The target is a STAS domain-containing protein from Amycolatopsis.

Target sequence: MADSFQPERLLVVRTHSAPGVVVLALSGELDAGTTPKLAQATARVLAAEPRPEVLILDLSELRFLSVAGVRQVRAAHDSTGADRLRVVTGERPVVRDFLRATGFDAVLDCYRTRVGAIAAGSRADFVNRAEAVWNAG

Starting minibinder sequence: SPRPITEEEALRRIEEIAESQAEAYEERRPEGRERNFRMLASLLREAKKGSPEVRELVTLFLKLLRELGNPLYAARRVAEIVASR

Backbone model:
């Protein structure tokens, strides 16, 4: 009870943006002390029936993102499955530049805007089609 | 093309396509994504008829593309490997 009255350092808001698409919007600070809240929210989404086809982690309103925070986003990527997690970076350097500087943008499926992430096609489709051309010809 | 594509030319085209594809995903441009695939397919068909070195380069790129999922990072990793030889 007493711990629940402290100001939230990380706020996670869940919305359903389209059939099969769930958005977890994060604001505040994502670091080692707050990553358990993200982990819990992710687990709840992935346990839902029906399980969403796509989970979007919208980081655009974060004011702080640590290495521990990015590792938790990576863990969500791994637990969601290939081509099912999308990350919205927004424009804030604390998110966009940090993901680029750490190289995690190579593994994470990153988008500048939520609208873009919702509308995006599959990265796996691009790879599958490329392999098909290579093997056929 | 009657002349086989060179390894340097193939790498350059891989990097250009990968960079353009990263931009197309970020900006929600389905037409750009399809155009980039057509450019990649053309390169793959040319490379298949190329030297063993060109085919090995493309095989490496496709392997990394499958492993990483992100064309830009796969292309960068290939470029690093080639530069280290």
């Amino acid at each position: 009870m007493a711990d629940s009255f402290q100001p939230e350092r990380l706020l996670v808001v869940r919305t359903h943006s389209a059939p099969g698409v769930v958005v977890l919007a994060l604001s505040g600070e994502l670091d080692a002390g707050t990553t358990p809240k993200l982990a819990q929210a992710t687990a709840r989404v992935l346990a839902a029936e029906p399980r969403p086809e796509v989970l979007i982690l919208d980081l655009s309103e974060l004011r702080f993102l640590s290495v521990a925070g990015v590792r938790q986003v990576r863990a969500a990527h791994d637990s969601t499955g290939a081509d099912r997690l999308r990350v919205v970076t927004g424009e804030r350097p604390v998110v966009r530049d940090f993901l680029r500087a750490t190289g995690f943008d190579a593994v994470l499926d990153c988008y500048r805007t939520r609208v873009g992430a919702i509308a995006a096609g599959s990265r796996a489709d691009f790879v599958n089609r490329a392999e098909a051309v290579w093997n056929a010809g | 093309s009657p002349r086989p594509i060179t390894e340097e030319e193939a790498l350059r085209r891989i990097e250009e396509i990968a960079e353009s594809q990263a931009e197309a995903y970020e900006e929600r441009r389905p037409e750009g994504r399809e155009r980039n695939f057509r450019m990649l397919a053309s390169l793959l068909r040319e490379a298949k008829k190329g030297s063993p070195e060109v085919r090995e380069l493309v095989t490496l790129f496709l392997k990394l593309l499958r492993e990483l999922g992100n064309p830009l990072y796969a292309a960068r990793r290939v470029a690093e490997i080639v530069a280290s030889r």

All structures and binding outcomes here are computed, and none has been checked by experiment.

What happens if the binder takes Lys48 to Leu in helix 2, with Val58 to Ser and Leu65 to Phe in helix 3? Predicted affinity falls sharply, and no reliable complex emerges. Lys48 and Val58 originally flank the target's Trp134, with the lysine hydrogen bonding to its backbone, while Leu65 rests against target Phe126 and Val127. Any of the three substitutions could be responsible. The starting sequence remains the working design.

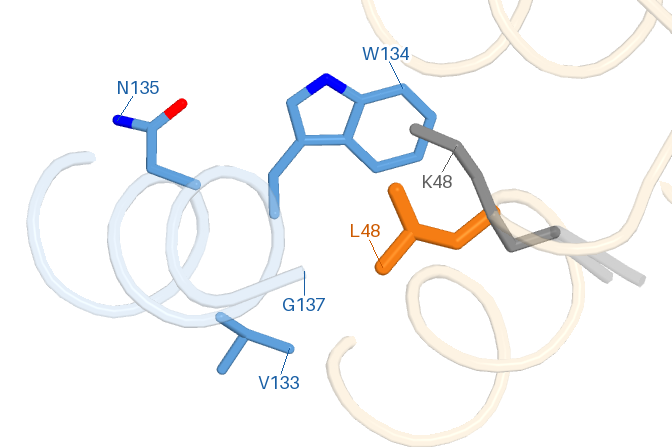
Binder Lys48 to Leu, with the old side chain gray, the new one orange, and target residues including Trp134 and Gly137 blue. Only one of the repeated predictions is pictured each time, with dashes for its possible hydrogen bonds; the description keeps to bonds found in a majority of the models.

How does the binder respond to Arg28 to Ser in a loop, Phe61 to Tyr in helix 3 and Ile81 to Val in helix 4? Computed binding is essentially unchanged, and the variant is set aside. Serine gives up most of the arginine's contact with target Val115 and Gly116, suggesting that this patch contributes little. The other two positions have no lasting contact with the target before or after.

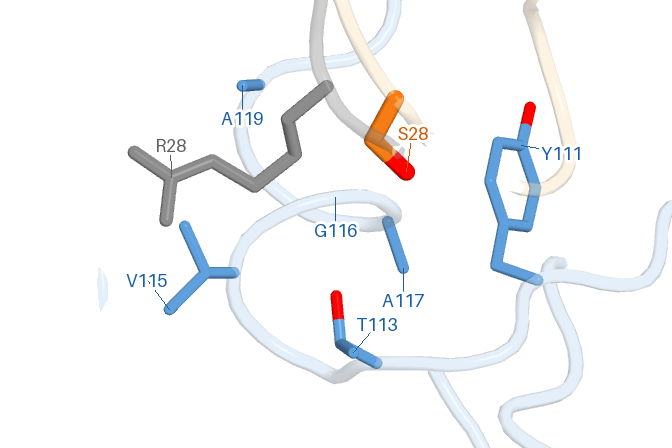
Binder Arg28 to Ser beside target Val115 and Gly116.

What about Tyr25 to His and Glu26 to Asn in the same binder loop, together with Val58 to Met? This variant scores level with the working design and is not kept. His25 hydrogen bonds to target Asp109 and Tyr111 instead of the Ser122 backbone, Asn26 only grazes the surface, and Met58 still meets target Trp134. New hydrogen bonds need not bring a net gain, since polar groups must shed water to form them.

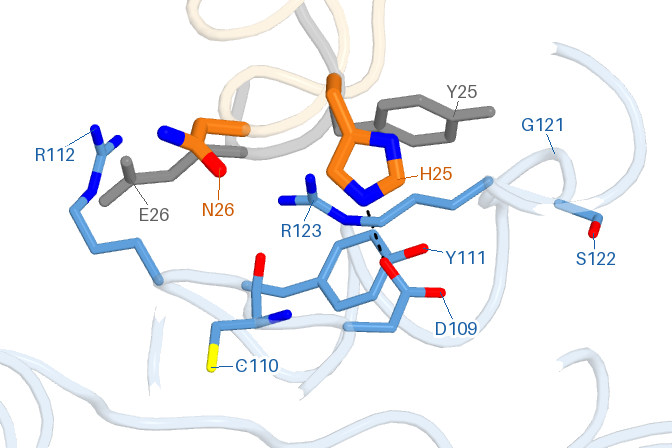
Binder Tyr25 to His and Glu26 to Asn near target Asp109, Tyr111, Ser122 and Arg123.

What follows from the binder loop substitutions Glu34 to Tyr and Gly69 to Tyr, plus Leu72 to Thr in helix 4? Predicted affinity rises greatly, and all three enter the working design. Position 34 trades a salt bridge with target Arg129 for packing against Gly121, Arg123 and Phe126. Where glycine only brushed target Arg123, Tyr69 lies against Val107, Leu108, Asp109 and Arg123, hydrogen bonds to His77 and pairs its backbone with that of Ala106. Thr72 makes no steady contact.

The binder also shifts, and its Arg33 gains contacts with target Cys110, Tyr111 and Gly121. The two rings plausibly help by covering surface that the old residues left open, although this variant cannot divide the credit.

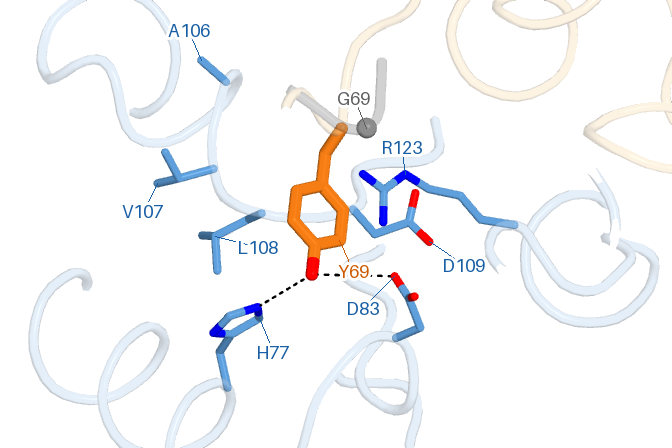
Binder Gly69 to Tyr near target His77, Ala106, Val107 and Arg123, with the old binder laid onto the new pose.

Does Leu44 to Ile, in the binder's helix 2, make a difference? It does: the variant scores far below the working design. Both isomers touch target Ala130, Val133 and Trp134, so the local contacts do not explain the drop. Farther away, binder Arg33 and Tyr34 lose contacts with target Gly121, and Arg33 leaves Tyr111. The altered shape may change how the whole binder sits.

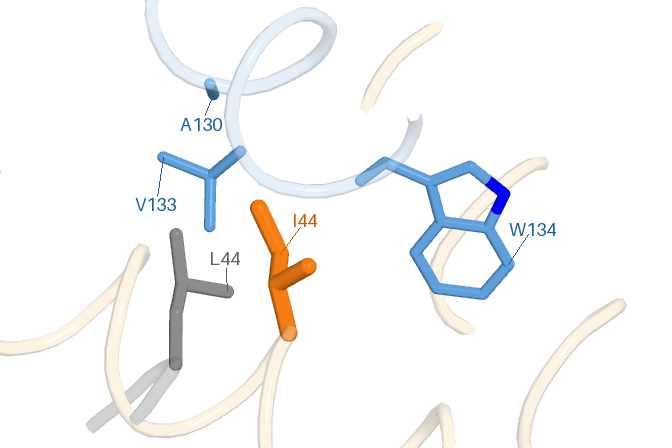
Binder Leu44 to Ile against target Ala130, Val133 and Trp134.

How does the binder fare with Gln21 to Met in helix 1 and the loop substitutions Arg33 to Glu and Tyr69 to Pro? Computed binding goes down steeply. Met21 gains packing against target Phe126, but Glu33 forfeits the salt bridge to target Asp109, whose negative charge it now shares. Pro69 retains some packing but loses the hydrogen bonds to target His77 and Ala106, as suits a residue with neither a hydroxyl nor a backbone NH. Either loop substitution could be costly.

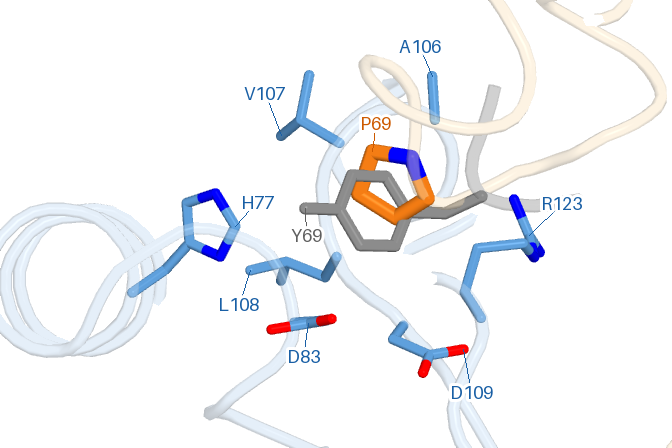
Binder Tyr69 to Pro near target His77, Ala106, Val107 and Asp109.

Suppose the binder carries Glu26 to Trp, with Leu40 to Gln and Leu44 to Phe in helix 2? The calculation strongly disfavors this variant and cannot place it with confidence. Glu26 only skims target Arg112, whereas the leucines together cover target Phe126, Ala130, Val133 and Trp134. A polar amide and a bulky ring may suit that nonpolar face poorly, though the new tryptophan could also interfere.

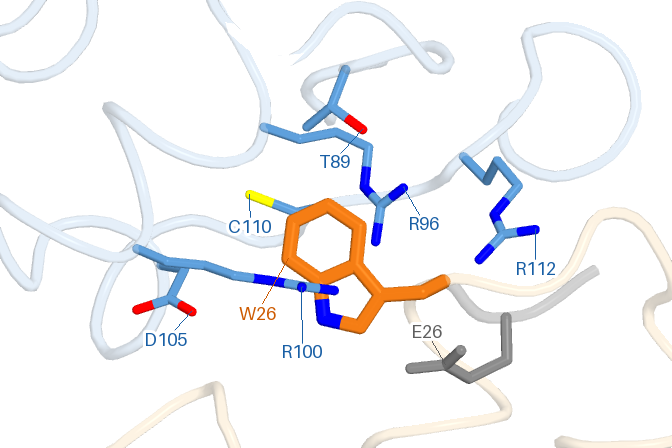
Binder Glu26 to Trp, with target residues including Arg100, Cys110 and Arg112.

What is the effect of Arg33 to Asp and Tyr34 to Glu, along with Arg45 to Glu in the binder's helix 2? Predicted affinity is much lower. Asp33 loses the arginine's contacts with target Asp109, Cys110, Tyr111 and Gly121, while Glu34 returns to target Arg129. The pose shifts and binder Arg35 lets go of target Ala119 and Ala120. Glu45 settles against target Val133, apparently too little to offset the disrupted loop.

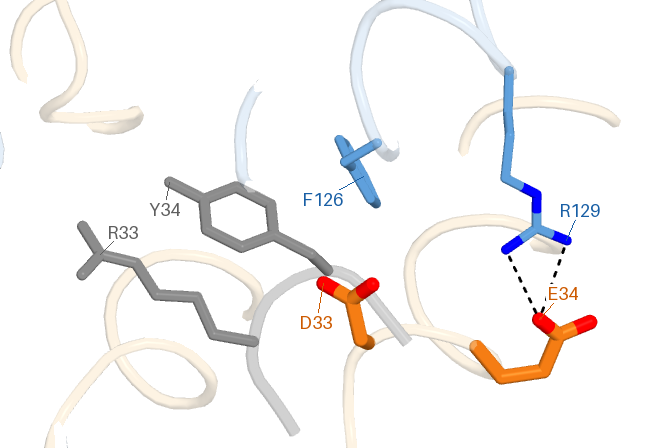
Binder Tyr34 to Glu and Arg33 to Asp near target Phe126 and Arg129, with the old binder laid onto the new pose.

Where do Tyr34 to Lys, Arg35 to Met and Asn70 to Val, all in binder loops, leave the design? It scores far below the working design. Lys34 finds no stable partner, and Met35 exchanges hydrogen bonds to the backbone of target Ala119 and Ala120 for contact with Phe126. Position 70 stays at the fringe of the interface, so the losses at 34 and 35 are the likelier cause.

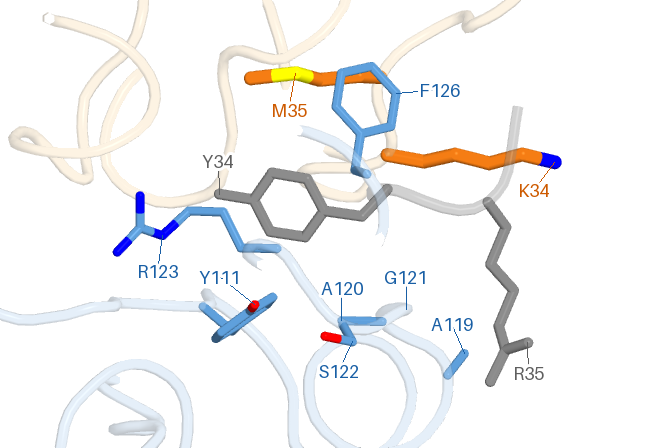
Binder Tyr34 to Lys and Arg35 to Met near target Ala119, Ala120, Gly121 and Phe126.

What does Tyr73 to Leu do on its own, in the binder's helix 4? Predicted affinity falls a long way, and the bound arrangement becomes uncertain. The tyrosine leans on target Asp105 and Ala106 and hydrogen bonds to the aspartate. Leucine offers neither a flat ring nor a hydroxyl, and one or both appear important here.

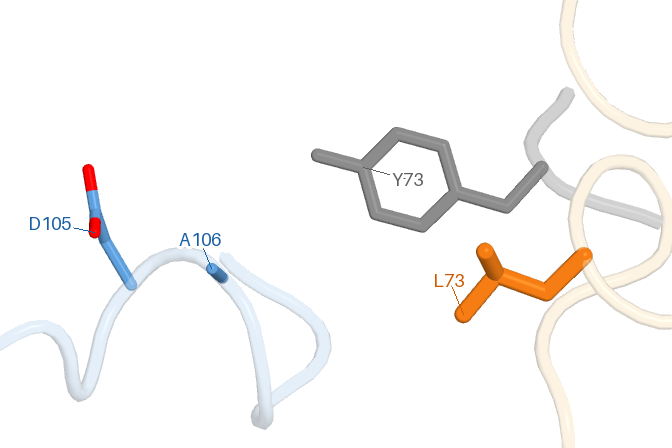
Binder Tyr73 to Leu beside target Asp105 and Ala106.

How does a binder with Gln21 to Glu, Glu26 to Lys and Leu44 to Met compare? Its predicted affinity is far lower. Glu21 meets target Phe126, Lys26 has no steady contact, and Met44 keeps the leucine's neighbors. Yet the pose moves, and binder Arg33 loses its contacts with target Cys110, Tyr111 and Gly121. This resembles the result with isoleucine at 44, but here the methionine cannot be singled out.

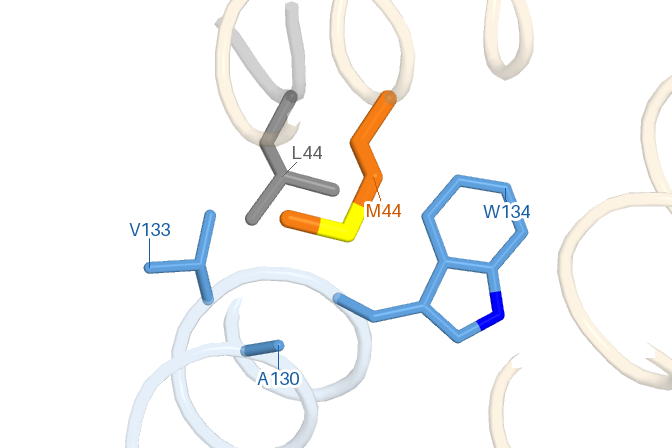
Binder Leu44 to Met against target Ala130, Val133 and Trp134.

What comes of Arg66 to Ala in the binder's helix 3? Computed binding goes up, and the substitution joins the working design. Alanine keeps the backbone hydrogen bond to target Arg123 but gives up packing with Val127, a hydrogen bond to Asn128 and a salt bridge with Glu131. These losses do not explain a gain. Perhaps alanine's preference for helices helps, or holding a long, flexible arginine in place costs more than its contacts return.

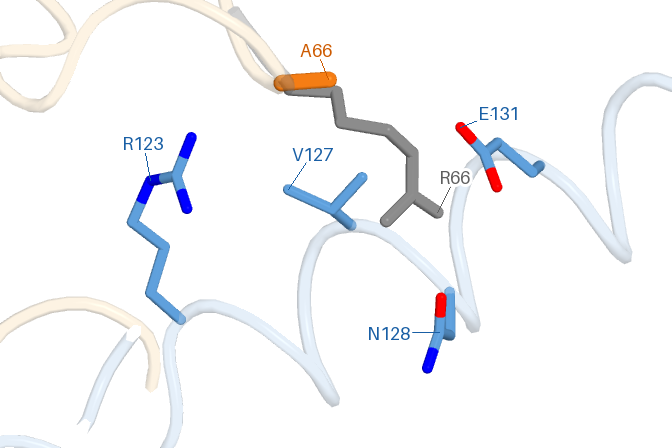
Binder Arg66 to Ala near target Arg123, Val127, Asn128 and Glu131.

And if Phe37 to Tyr adds a hydroxyl to the binder's helix 2? The variant is disfavored by the calculation. The ring still meets target Phe126 and Arg129 but no longer rests on Ala130 and Val133. A hydroxyl is costly to bury without a partner, which may draw the ring away from those nonpolar residues.

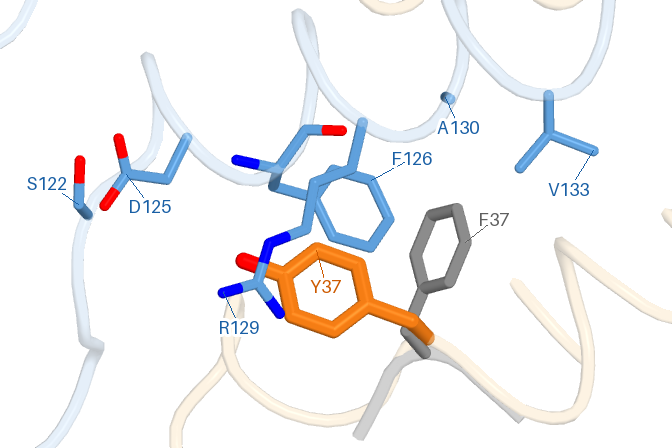
Binder Phe37 to Tyr among target Phe126, Arg129, Ala130 and Val133.

What happens with Arg33 to Met alone in the binder loop? Predicted affinity falls markedly. Methionine is long but uncharged, and it merely brushes target Phe126. Gone are the salt bridge to target Asp109, the hydrogen bonds to the Cys110 and Gly121 backbones and the contact with Tyr111. Binder Tyr34 also loses much of its packing, suggesting that the arginine holds this stretch of loop in place.

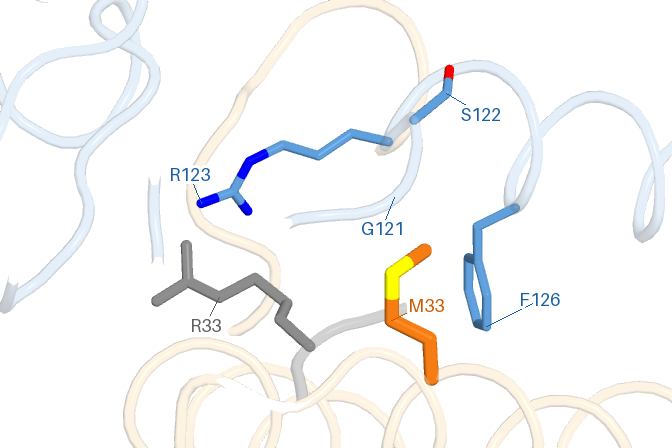
Binder Arg33 to Met near target Gly121, Arg123 and Phe126, with the old binder laid onto the new pose.

How is Leu62 to Phe received in the binder's helix 3? It scores below the working design. The ring reaches target Val127, Ala130 and Glu131 instead of Trp134, and binder Val58 and Thr59 lose their contacts with that tryptophan too. The larger side chain seems to gain new surface at the expense of a more useful fit.

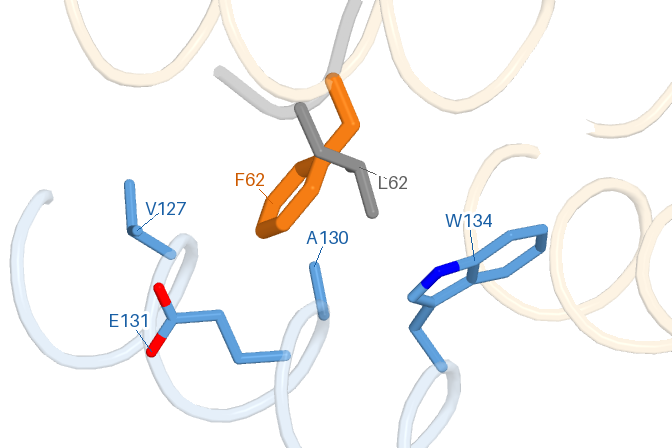
Binder Leu62 to Phe near target Val127, Ala130, Glu131 and Trp134.

What if the binder's only substitution is Tyr34 to Glu, restoring the starting residue? Computed binding goes down by a wide margin. The salt bridge with target Arg129 returns, but the ring's packing across Gly121, Ser122, Arg123 and Phe126 disappears, and binder Arg33 detaches from target Asp109, Cys110 and Tyr111. This isolates the value of Tyr34 and suggests that the two loop neighbors position each other.

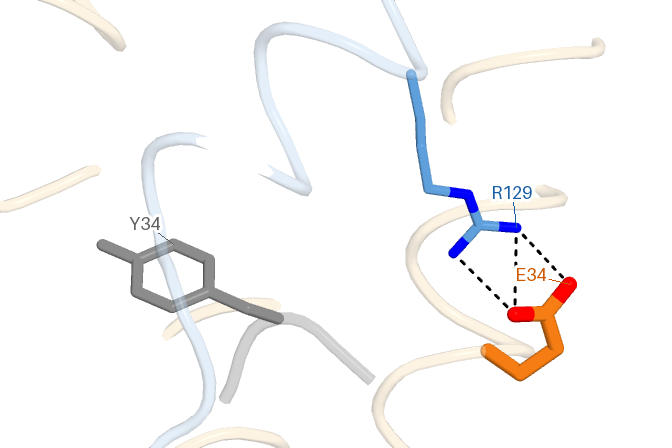
Binder Tyr34 to Glu beside target Arg129, with the old binder laid onto the new pose.

What results from Val58 to Thr and Glu67 to Lys in the binder's helix 3, with Leu68 to Phe in the following loop? The variant is heavily disfavored by the calculation, which yields no dependable pose. Threonine puts a polar group where valine meets target Trp134, while the original residues at 67 and 68 make only glancing contact. The earlier serine and methionine variants also fit a nonpolar preference at 58, but none tests that position alone.

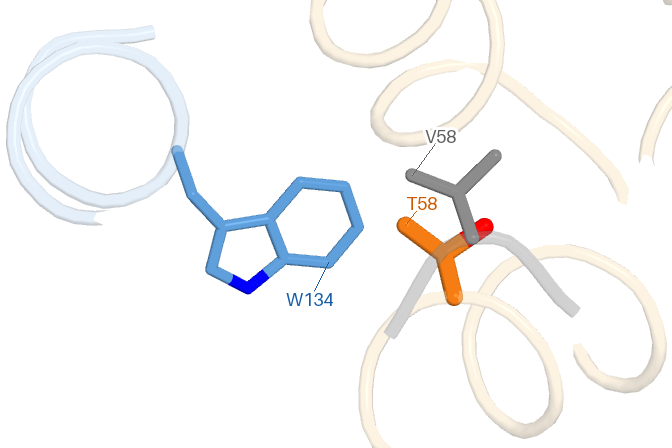
Binder Val58 to Thr beside target Trp134.

How do Gln21 to Glu, Leu40 to Phe and Arg55 to Tyr, spread over the binder's first three helices, play out? Predicted affinity is much lower, so the working design stands. Glu21 loses contact with target Phe126, Phe40 keeps Phe126 but loses Ala130, and Tyr55 lies against Trp134 as the arginine did. A poorer fit along this target helix is plausible, though no single substitution can be blamed.

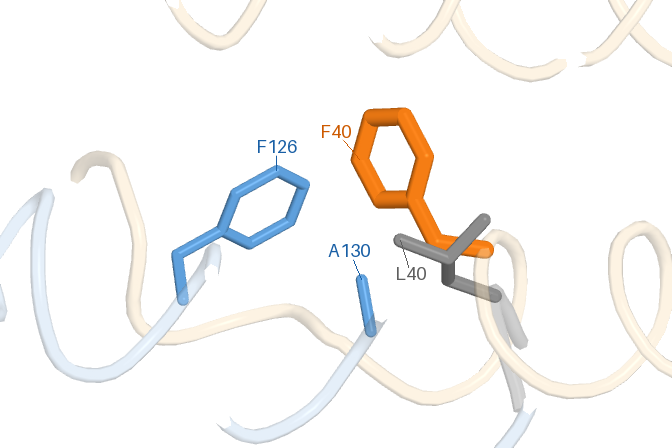
Binder Leu40 to Phe near target Phe126 and Ala130.

The best design overall carries Glu34 to Tyr, Arg66 to Ala, Gly69 to Tyr and Leu72 to Thr. Its predicted affinity is far higher than that of the start, and its interface is modelled with confidence.

Final sequence: SPRPITEEEALRRIEEIAESQAEAYEERRPEGRYRNFRMLASLLREAKKGSPEVRELVTLFLKLLAELYNPTYAARRVAEIVASR

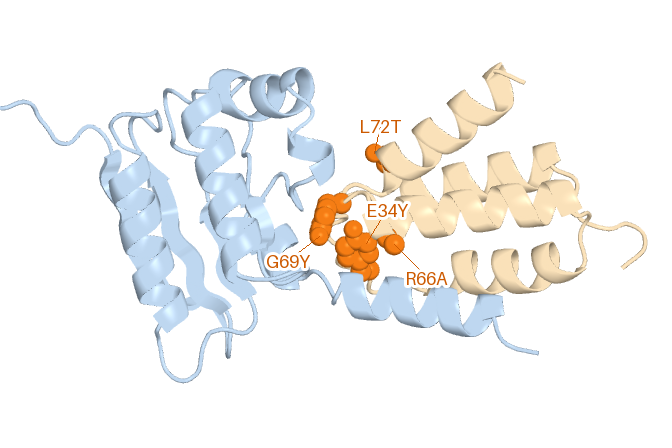
The final complex, with the target pale blue, the binder pale orange and the side chains that differ from the start as orange spheres.

Against this target, the predictions favor a binder that combines a closely fitted helical face with anchored loops. The target helix bearing Phe126, Ala130, Val133 and Trp134 is best met by nonpolar binder side chains of particular shape. Single substitutions support Phe37, Leu44 and Leu62, while the evidence for Leu40 and Val58 comes from combined variants.

Beside that face, the predictions favor binder Arg33, whose positive charge pairs with target Asp109, and Tyr34, whose ring covers target Gly121 to Arg123 and Phe126. Binder Tyr73 supplies a ring and a hydrogen bond at target Asp105. Tyr69 appears to serve similarly around target Ala106 to Asp109, although it is never changed alone. At binder position 66, a small alanine is preferred to arginine.

The calculations argue against acidic residues at binder positions 33 and 34, removing the tyrosine rings, and adding bulk, polarity or different branching at the closely fitted positions 62, 37 and 44, respectively. They also caution against keeping a salt bridge for its own sake, since the best design gives up those to target Arg129 and Glu131.